Mutations in a nanobody designed against a Burkholderiales DUF4936 protein

The nanobody covers a largely helical surface of a DUF4936 domain-containing protein from Burkholderiales, formed by two separate stretches of chain rich in alanine and other nonpolar residues. All structures and effects on binding described here are computational judgments drawn from a modelled interface, not measurements.

Target sequence: MRELFIYYRAKAGDAEALSAAVLAAQALLQSAWPGLQARLLRRPDSRDEHHTWMETYAFAPHGIDDTLARQIEAQLAAVLAPWIVGPRHCEGFVPCAS

Starting nanobody sequence: EVQLVESGGGVVQPGGSLRLSCAASGFISGDGVTYWYRQAAGIERELIASINIEGKQAYVDSVKGRFTISRDNSENTMYLQMNSLRAEDTGLYYCAAIATTSERNGRFGFYWGQGTLVTVSS

Computed backbone of the complex, before any changes:
């Protein structure tokens, strides 16, 4: 069951606005894909006045297939384009302990 | 209180053009980002374009080269110029914004307009 982890950097001053944008986009994805789990996290500290952010996605019982992964990335990349400094990194992982 | 009002929707033939407007009131946003979303029948809303206060634009692939988002910060208005319209562009078009209000004590929220209908049919 593949899960997605997507991380990137953005200005620390934009944190509340960025969070509002991502959470709205994740809610729409969850409506389109019932059972999709989505989270938004960031490191608690900032470096050079930027935060590192992490989006996580999981979808039971089948995991995130390539079609869903492309839809998640396309929507969130466009939502976040005004905020992001540098690239979005997308990595797939599988749980080891279940 | 933030209010977003879309206008400019209508019926157009394939290959035609429309210009949508979104008038915003009731908030001050120095770093606000505004969006156009659309919703086709039976599908959840999807983002199509975004623009920040500095004019940096982003688009999803399906509209790149055909649609142009812009904003007039002095009039607190956002626009979507839609050219080369196709039948699959039919849907309800929403503007949305990240903004603060007095109801949120200066915290950012995500706000939607009511939508304007675009129908592309021969």
């Amino acid at each position: 069951m593949r899960e997605l982890f997507i991380y990137y950097r953005a200005k620390a001053g934009d944190a509340e606005a960025l969070s509002a944008a991502v959470l709205a986009a994740q809610a729409l994805l969850q409506s389109a894909w019932p059972g999709l789990q989505a989270r938004l996290l960031r490191r608690p500290d900032s470096r050079d006045e930027h935060h590192t952010w992490m989006e996580t996605y999981a979808f039971a019982p089948h995991g995130i297939d390539d079609t869903l992964a492309r839809q998640i990335e396309a929507q969130l990349a466009a939502v976040l384009a005004p905020w992001i400094v540098g690239p979005r990194h997308c990595e797939g992982f599988v749980p080891c302990a279940s | 209180e933030v209010q977003l009002v879309e206008s400019g929707g209508g019926v157009v033939q394939p290959g035609g053009s429309l210009r949508l407007s979104c008038a915003a009131s009731g908030f001050i946003s120095g770093d606000g980002v505004t969006y156009w979303y659309r919703q086709a029948a039976g599908i959840e809303r999807e983002l199509i374009a975004s623009i920040n206060i500095e004019g940096k634009q982003a688009y999803v692939d399906s509209v790149k080269g055909r649609f142009t988002i812009s904003r007039d910060n002095s009039e607190n208005t956002m626009y979507l110029q839609m050219n080369s319209l196709r039948a699959e562009d039919t849907g309800l078009y929403y503007c949305a914004a990240i903004a603060t209000t007095s109801e949120r004590n200066g915290r950012f929220g995500f706000y939607w307009g009511q939508g304007t209908l675009v129908t592309v049919s021969s």

Numbering is sequential along each chain and follows no antibody scheme. In the starting model, the binder's CDR3 lies against target E16, A17, A21 and A24, while its framework covers target L28, S31 and A32. CDR1, CDR2 and framework residue L47 meet the second stretch, from target Q75 to W83. Each round makes one binder mutation in the parent sequence, meaning the best design so far, and is compared with it.

Round 1 tests I98W in CDR3, and the binder ends up with far worse predicted binding. I98 rests against target A17 and A21, whereas the tryptophan variant cannot be placed on the target with confidence. Alanines let a partner come close to the helix backbone, which probably leaves little room for an indole ring. I98 stays.

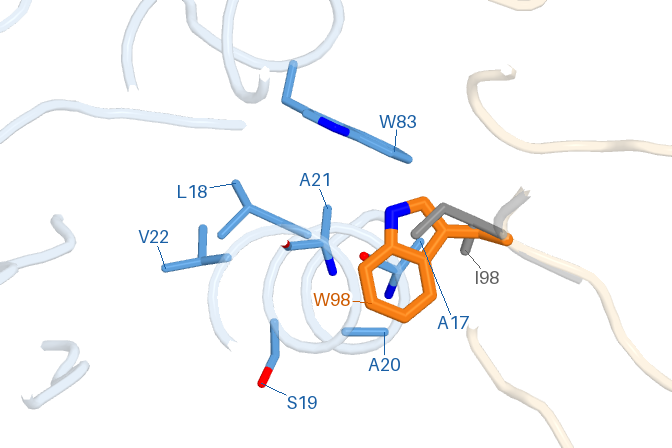
I98W overlaid on the parent pose near target A17, A21 and W83, with the old side chain in gray, the new one in orange and target residues in blue. In every panel, a dashed line is a polar contact in that particular model; some don't hold up in repeat predictions, and the text doesn't count them.

With V33Y in CDR1, in round 2, predicted binding weakens sharply. Valine sits against target P82 and W83, a nonpolar pairing of a short branched side chain with two rings. Tyrosine yields no reliable binding arrangement, perhaps because it is too large for that space, and the mutation is dropped.

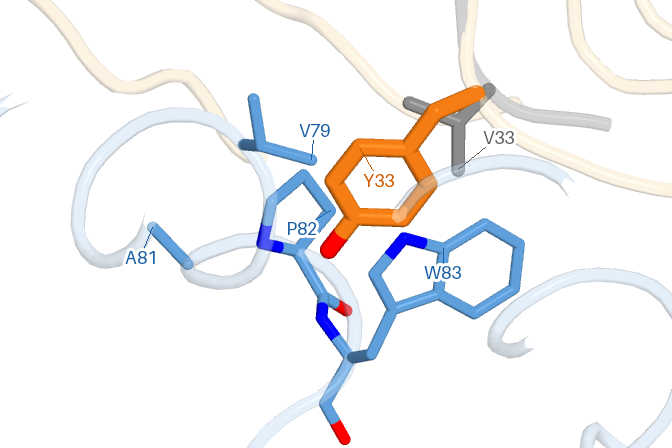
V33Y overlaid on the parent pose near target V79, P82 and W83.

In round 3, the computed outcome of V33K for engagement of the target is a large loss. Valine's contacts with target P82 and W83 give way to an uncertain placement of the whole binder. A long, charged side chain is plausibly a poor match for this nonpolar spot. The parent sequence keeps V33.

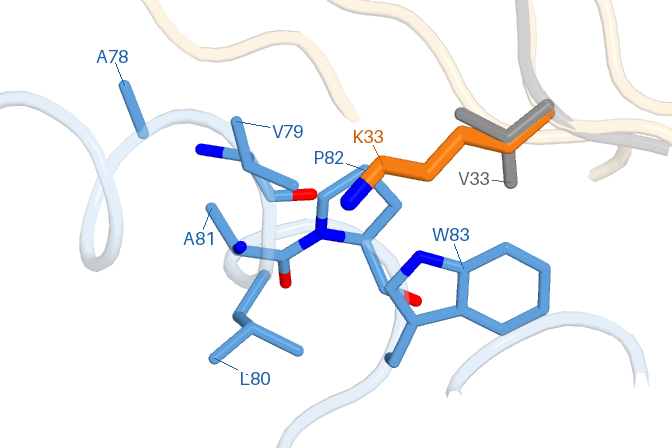
V33K overlaid on the parent pose beside target residues A78 to W83.

As for Y35S in CDR1, round 4 leaves the binder with much poorer predicted binding. Y35 lies against target V79 and hydrogen-bonds to its backbone, while serine gives no dependable model of the complex. Serine also has a hydroxyl, but presumably lacks the reach and packing surface that the ring provides. Y35 is retained.

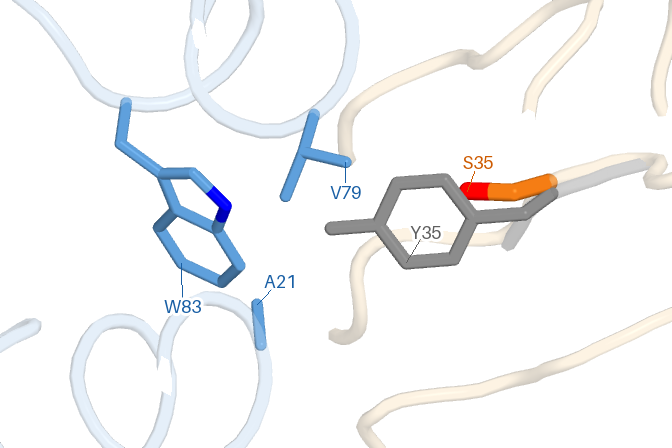
Y35S overlaid on the parent pose near target A21, V79 and W83.

With G109L in CDR3, in round 5, predicted binding holds about steady. Neither glycine nor leucine makes a consistent contact with the target, which may be why the added bulk is tolerated. The parent sequence is unchanged.

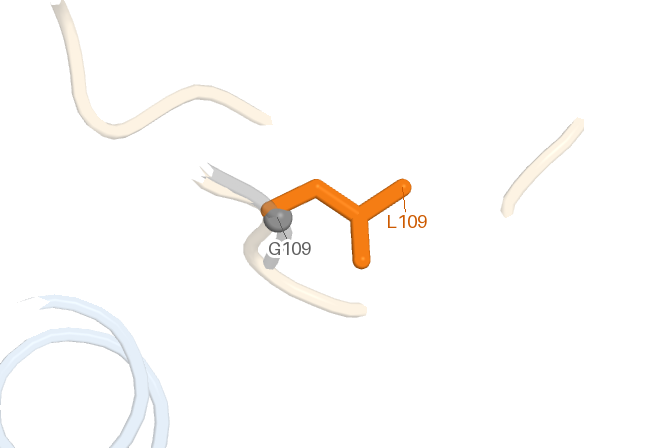
G109L, with no target residue close enough to be drawn.

In round 6, the predicted outcome of V33L is a large loss of engagement. Leucine is as nonpolar as the valine that touches target P82 and W83, yet the variant has no convincing docked position. Tyrosine, lysine and leucine all extend farther than valine, so a tight size limit is a reasonable inference. V33 again stays.

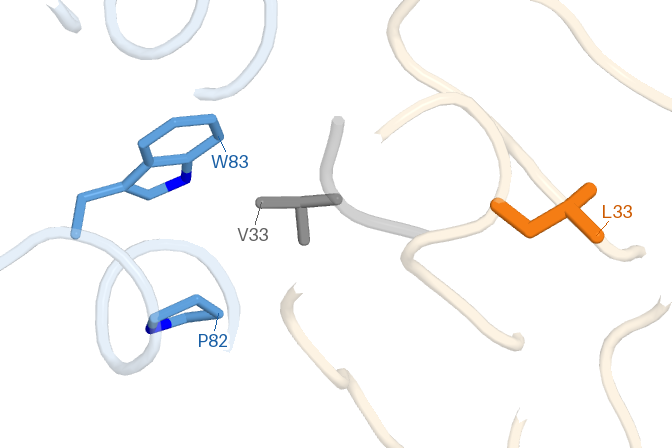
V33L overlaid on the parent pose beside target P82 and W83.

Round 7 tests G109A, and the binder is predicted to bind better. Alanine, like glycine, has no persistent contact with the target, so direct contacts do not explain the gain. A methyl group may restrain the CDR3 backbone usefully, a benefit that leucine's extra bulk could cancel. G109A enters the parent sequence.

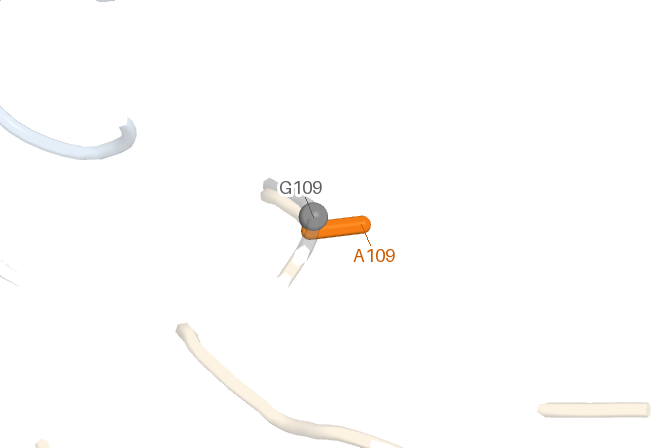
G109A, with no target residue near enough to appear.

With N52S in CDR2, in round 8, modelled binding weakens greatly. Asparagine sits against target P82, whereas serine only grazes it, and the binder shifts on the target. The shorter side chain seems unable to brace this part of the interface. N52 is kept.

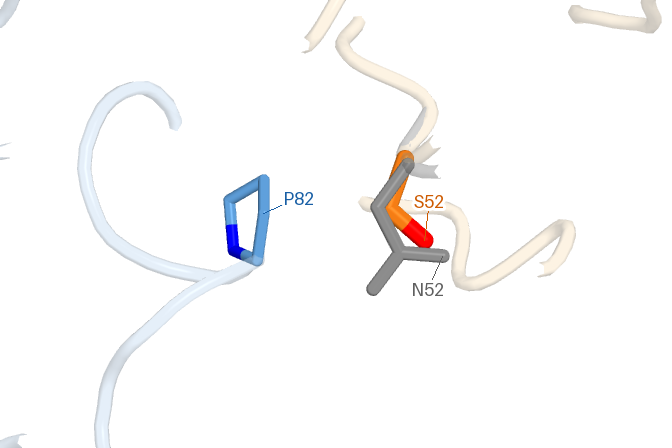
N52S beside target P82.

In round 9, the computed outcome of Y35F is a steep loss of engagement. Phenylalanine still lies against target V79 but cannot make tyrosine's hydrogen bond to its backbone. Elsewhere, binder R107 loses contact with target E16. Taken with Y35S, this suggests that the position needs both the ring and the hydroxyl at its tip, and Y35 remains.

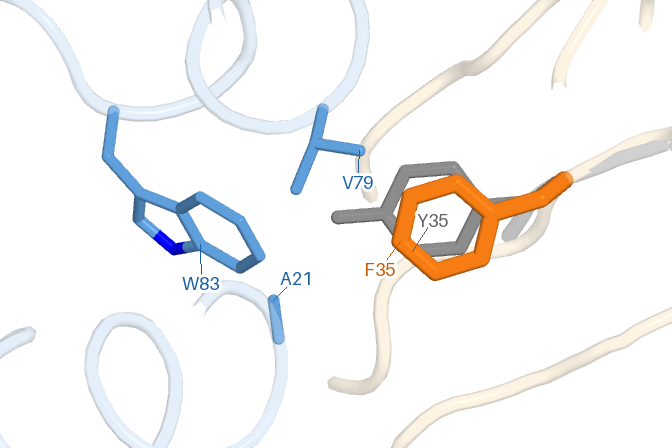
Y35F near target A21, V79 and W83.

As for N52I in round 10, the binder is expected to bind far worse. Asparagine contacts target P82, but with isoleucine no trustworthy complex emerges. Although a nonpolar side chain might appear suited to proline, this position may depend on asparagine's shape or its polar amide. The mutation is discarded.

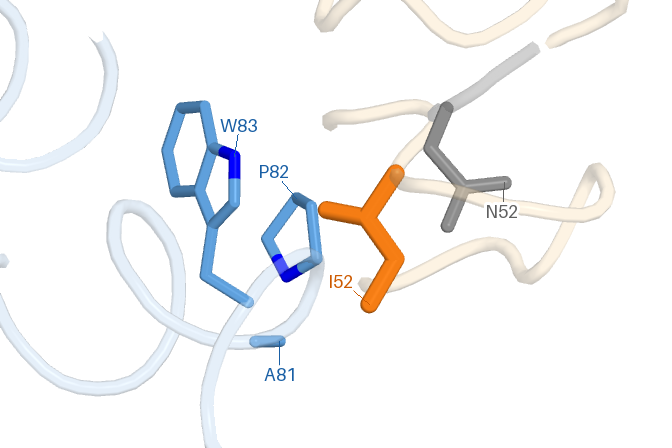
N52I overlaid on the parent pose near target A81, P82 and W83.

With K56T in CDR2, in round 11, predicted binding falls sharply. Lysine hydrogen-bonds to the backbone of target A81, and the threonine variant has no well-defined placement. Backbone carbonyls near the end of a helix are good partners for a lysine amine, and threonine is probably too short to reach this one. K56 stays.

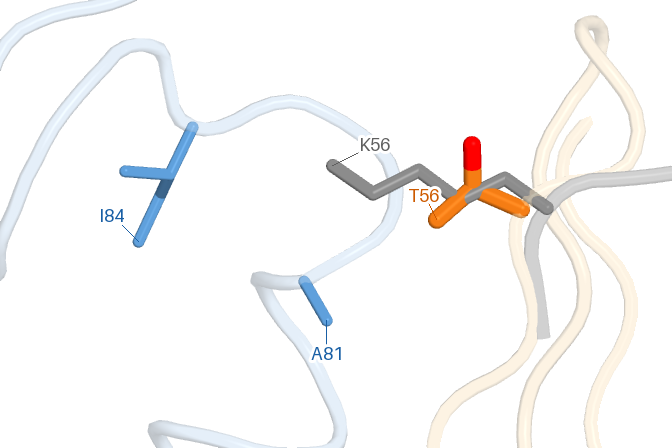
K56T overlaid on the parent pose near target A81 and I84.

In round 12, the predicted outcome of F110L in CDR3 is a large improvement in engagement. Phenylalanine touches target A21 and A24, while leucine touches only A24. New contacts appear in CDR1, where binder D31 meets target A17 and W83, and binder Y35 gains a hydrogen bond to target W83. The smaller side chain may let the nanobody settle more closely against the helices, trading a local contact for a better fit elsewhere. F110L joins G109A in the parent sequence.

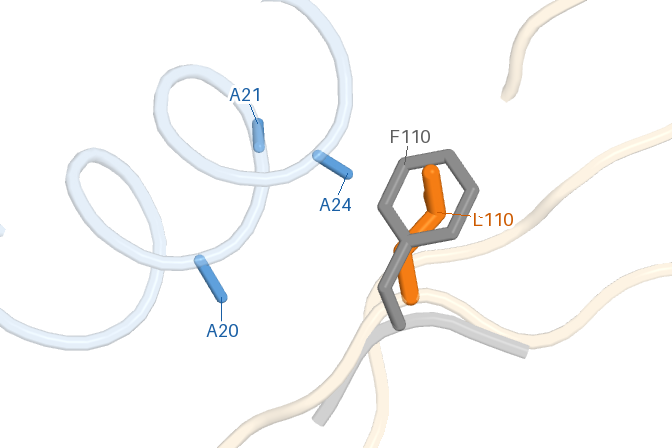
F110L near target A20, A21 and A24.

Round 13 tests L110Y, and the binder ends up with far weaker computed binding. Tyrosine adds target A21 to leucine's contact with A24, and binder K56 picks up target P82. However, binder D31 loses target A17 and W83, and binder Y35 loses target A21. Like phenylalanine, tyrosine appears to hold CDR1 away from its better fit. L110 is retained.

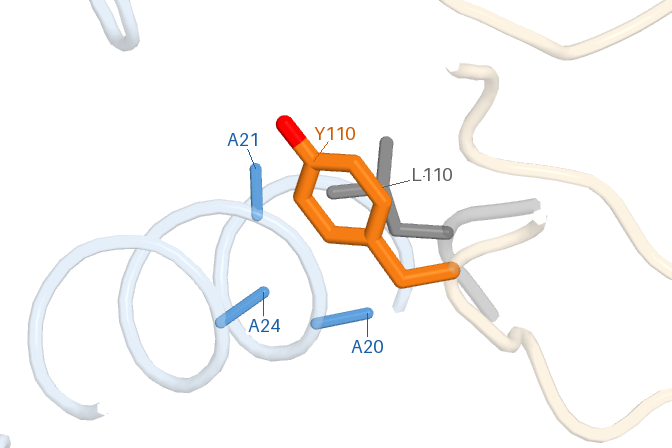
L110Y near target A20, A21 and A24.

With D31V in CDR1, in round 14, predicted binding weakens severely. Aspartate lies against target A17 and W83, while the valine variant cannot be positioned reliably. Both partners are largely nonpolar, so the contacts alone do not explain the preference, though aspartate may support the loop's shape. D31 stays.

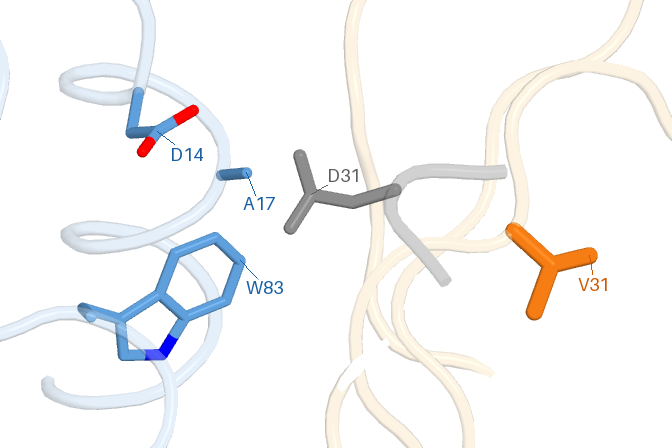
D31V overlaid on the parent pose near target D14, A17 and W83.

In round 15, the modelled outcome of N52G is a large loss of engagement. In the current parent, N52 both touches target P82 and hydrogen-bonds to its backbone. Glycine removes the side chain and leaves the binding arrangement uncertain. Together with serine and isoleucine, this points to a need for asparagine's particular reach and polarity, and N52 is kept.

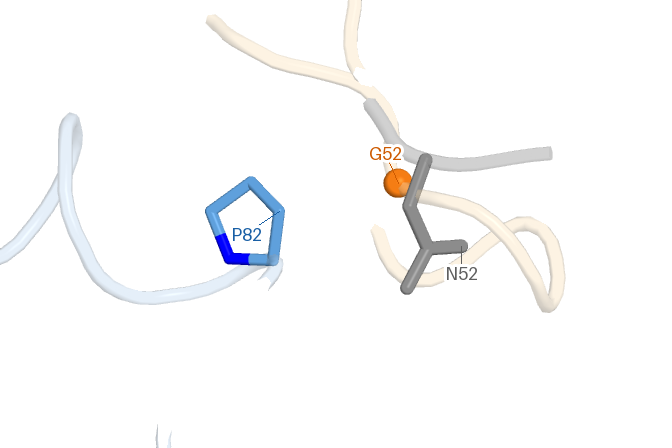
N52G overlaid on the parent pose beside target P82.

As for K56M in round 16, the binder is predicted to bind much worse. Lysine now rests against target A81 as well as bonding to its backbone, whereas methionine produces no credible docked model. Methionine offers similar length without the charged amine, which suggests that reach alone is insufficient. The parent sequence keeps K56.

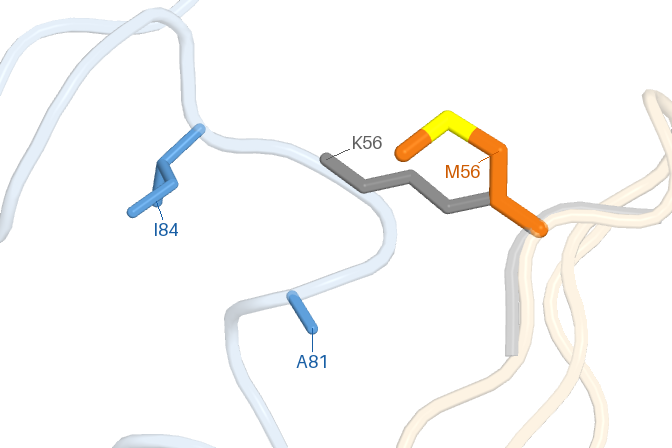
K56M overlaid on the parent pose near target A81 and I84.

The best design overall is G109A+F110L. Its interface is modelled with confidence, and it is predicted to bind far better than the starting nanobody.

Final nanobody sequence: EVQLVESGGGVVQPGGSLRLSCAASGFISGDGVTYWYRQAAGIERELIASINIEGKQAYVDSVKGRFTISRDNSENTMYLQMNSLRAEDTGLYYCAAIATTSERNGRFALYWGQGTLVTVSS

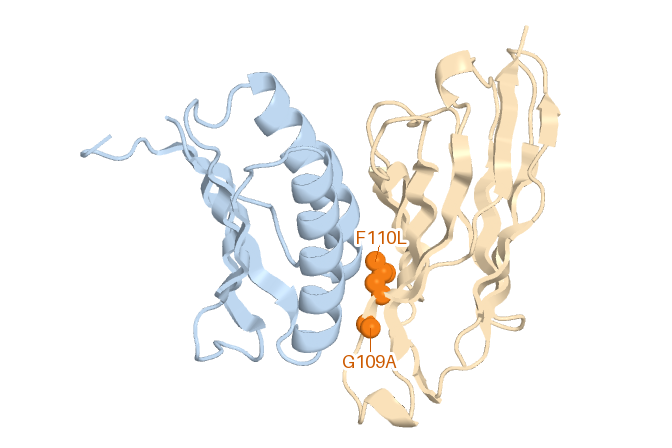
The whole final complex, with the target in pale blue, the binder in pale orange and the side chains changed by G109A+F110L as orange spheres.

Against this target, the predictions favor compact nonpolar side chains on the helical surface, combined with well-placed hydrogen bonds to the target backbone. In the binder's CDR3, that means isoleucine at 98 against target A17 and A21, leucine at 110 against target A24, and alanine at 109, which seems to act indirectly. In CDR1, they favor aspartate at 31 beside target A17 and W83, a small valine at 33 against target P82 and W83, and tyrosine at 35 bonding to target W83 and the V79 backbone. In CDR2, they favor asparagine at 52 and lysine at 56, which bond to the backbone of target P82 and A81, respectively.

Other binder residues contribute to the modelled interface but are untested by mutation. Y37, E44, R45 and W112 gather around target L28, while L47, S50 and A58 meet the region around target A78, and R107 and F108 reach target E16.

The predictions disfavor tryptophan at binder position 98, aromatic rings at 110, longer side chains at 33, and the tested replacements of the polar groups at 31, 35, 52 and 56. Although this surface is largely nonpolar, they reward close fit and preserved hydrogen bonds over added bulk or hydrophobicity.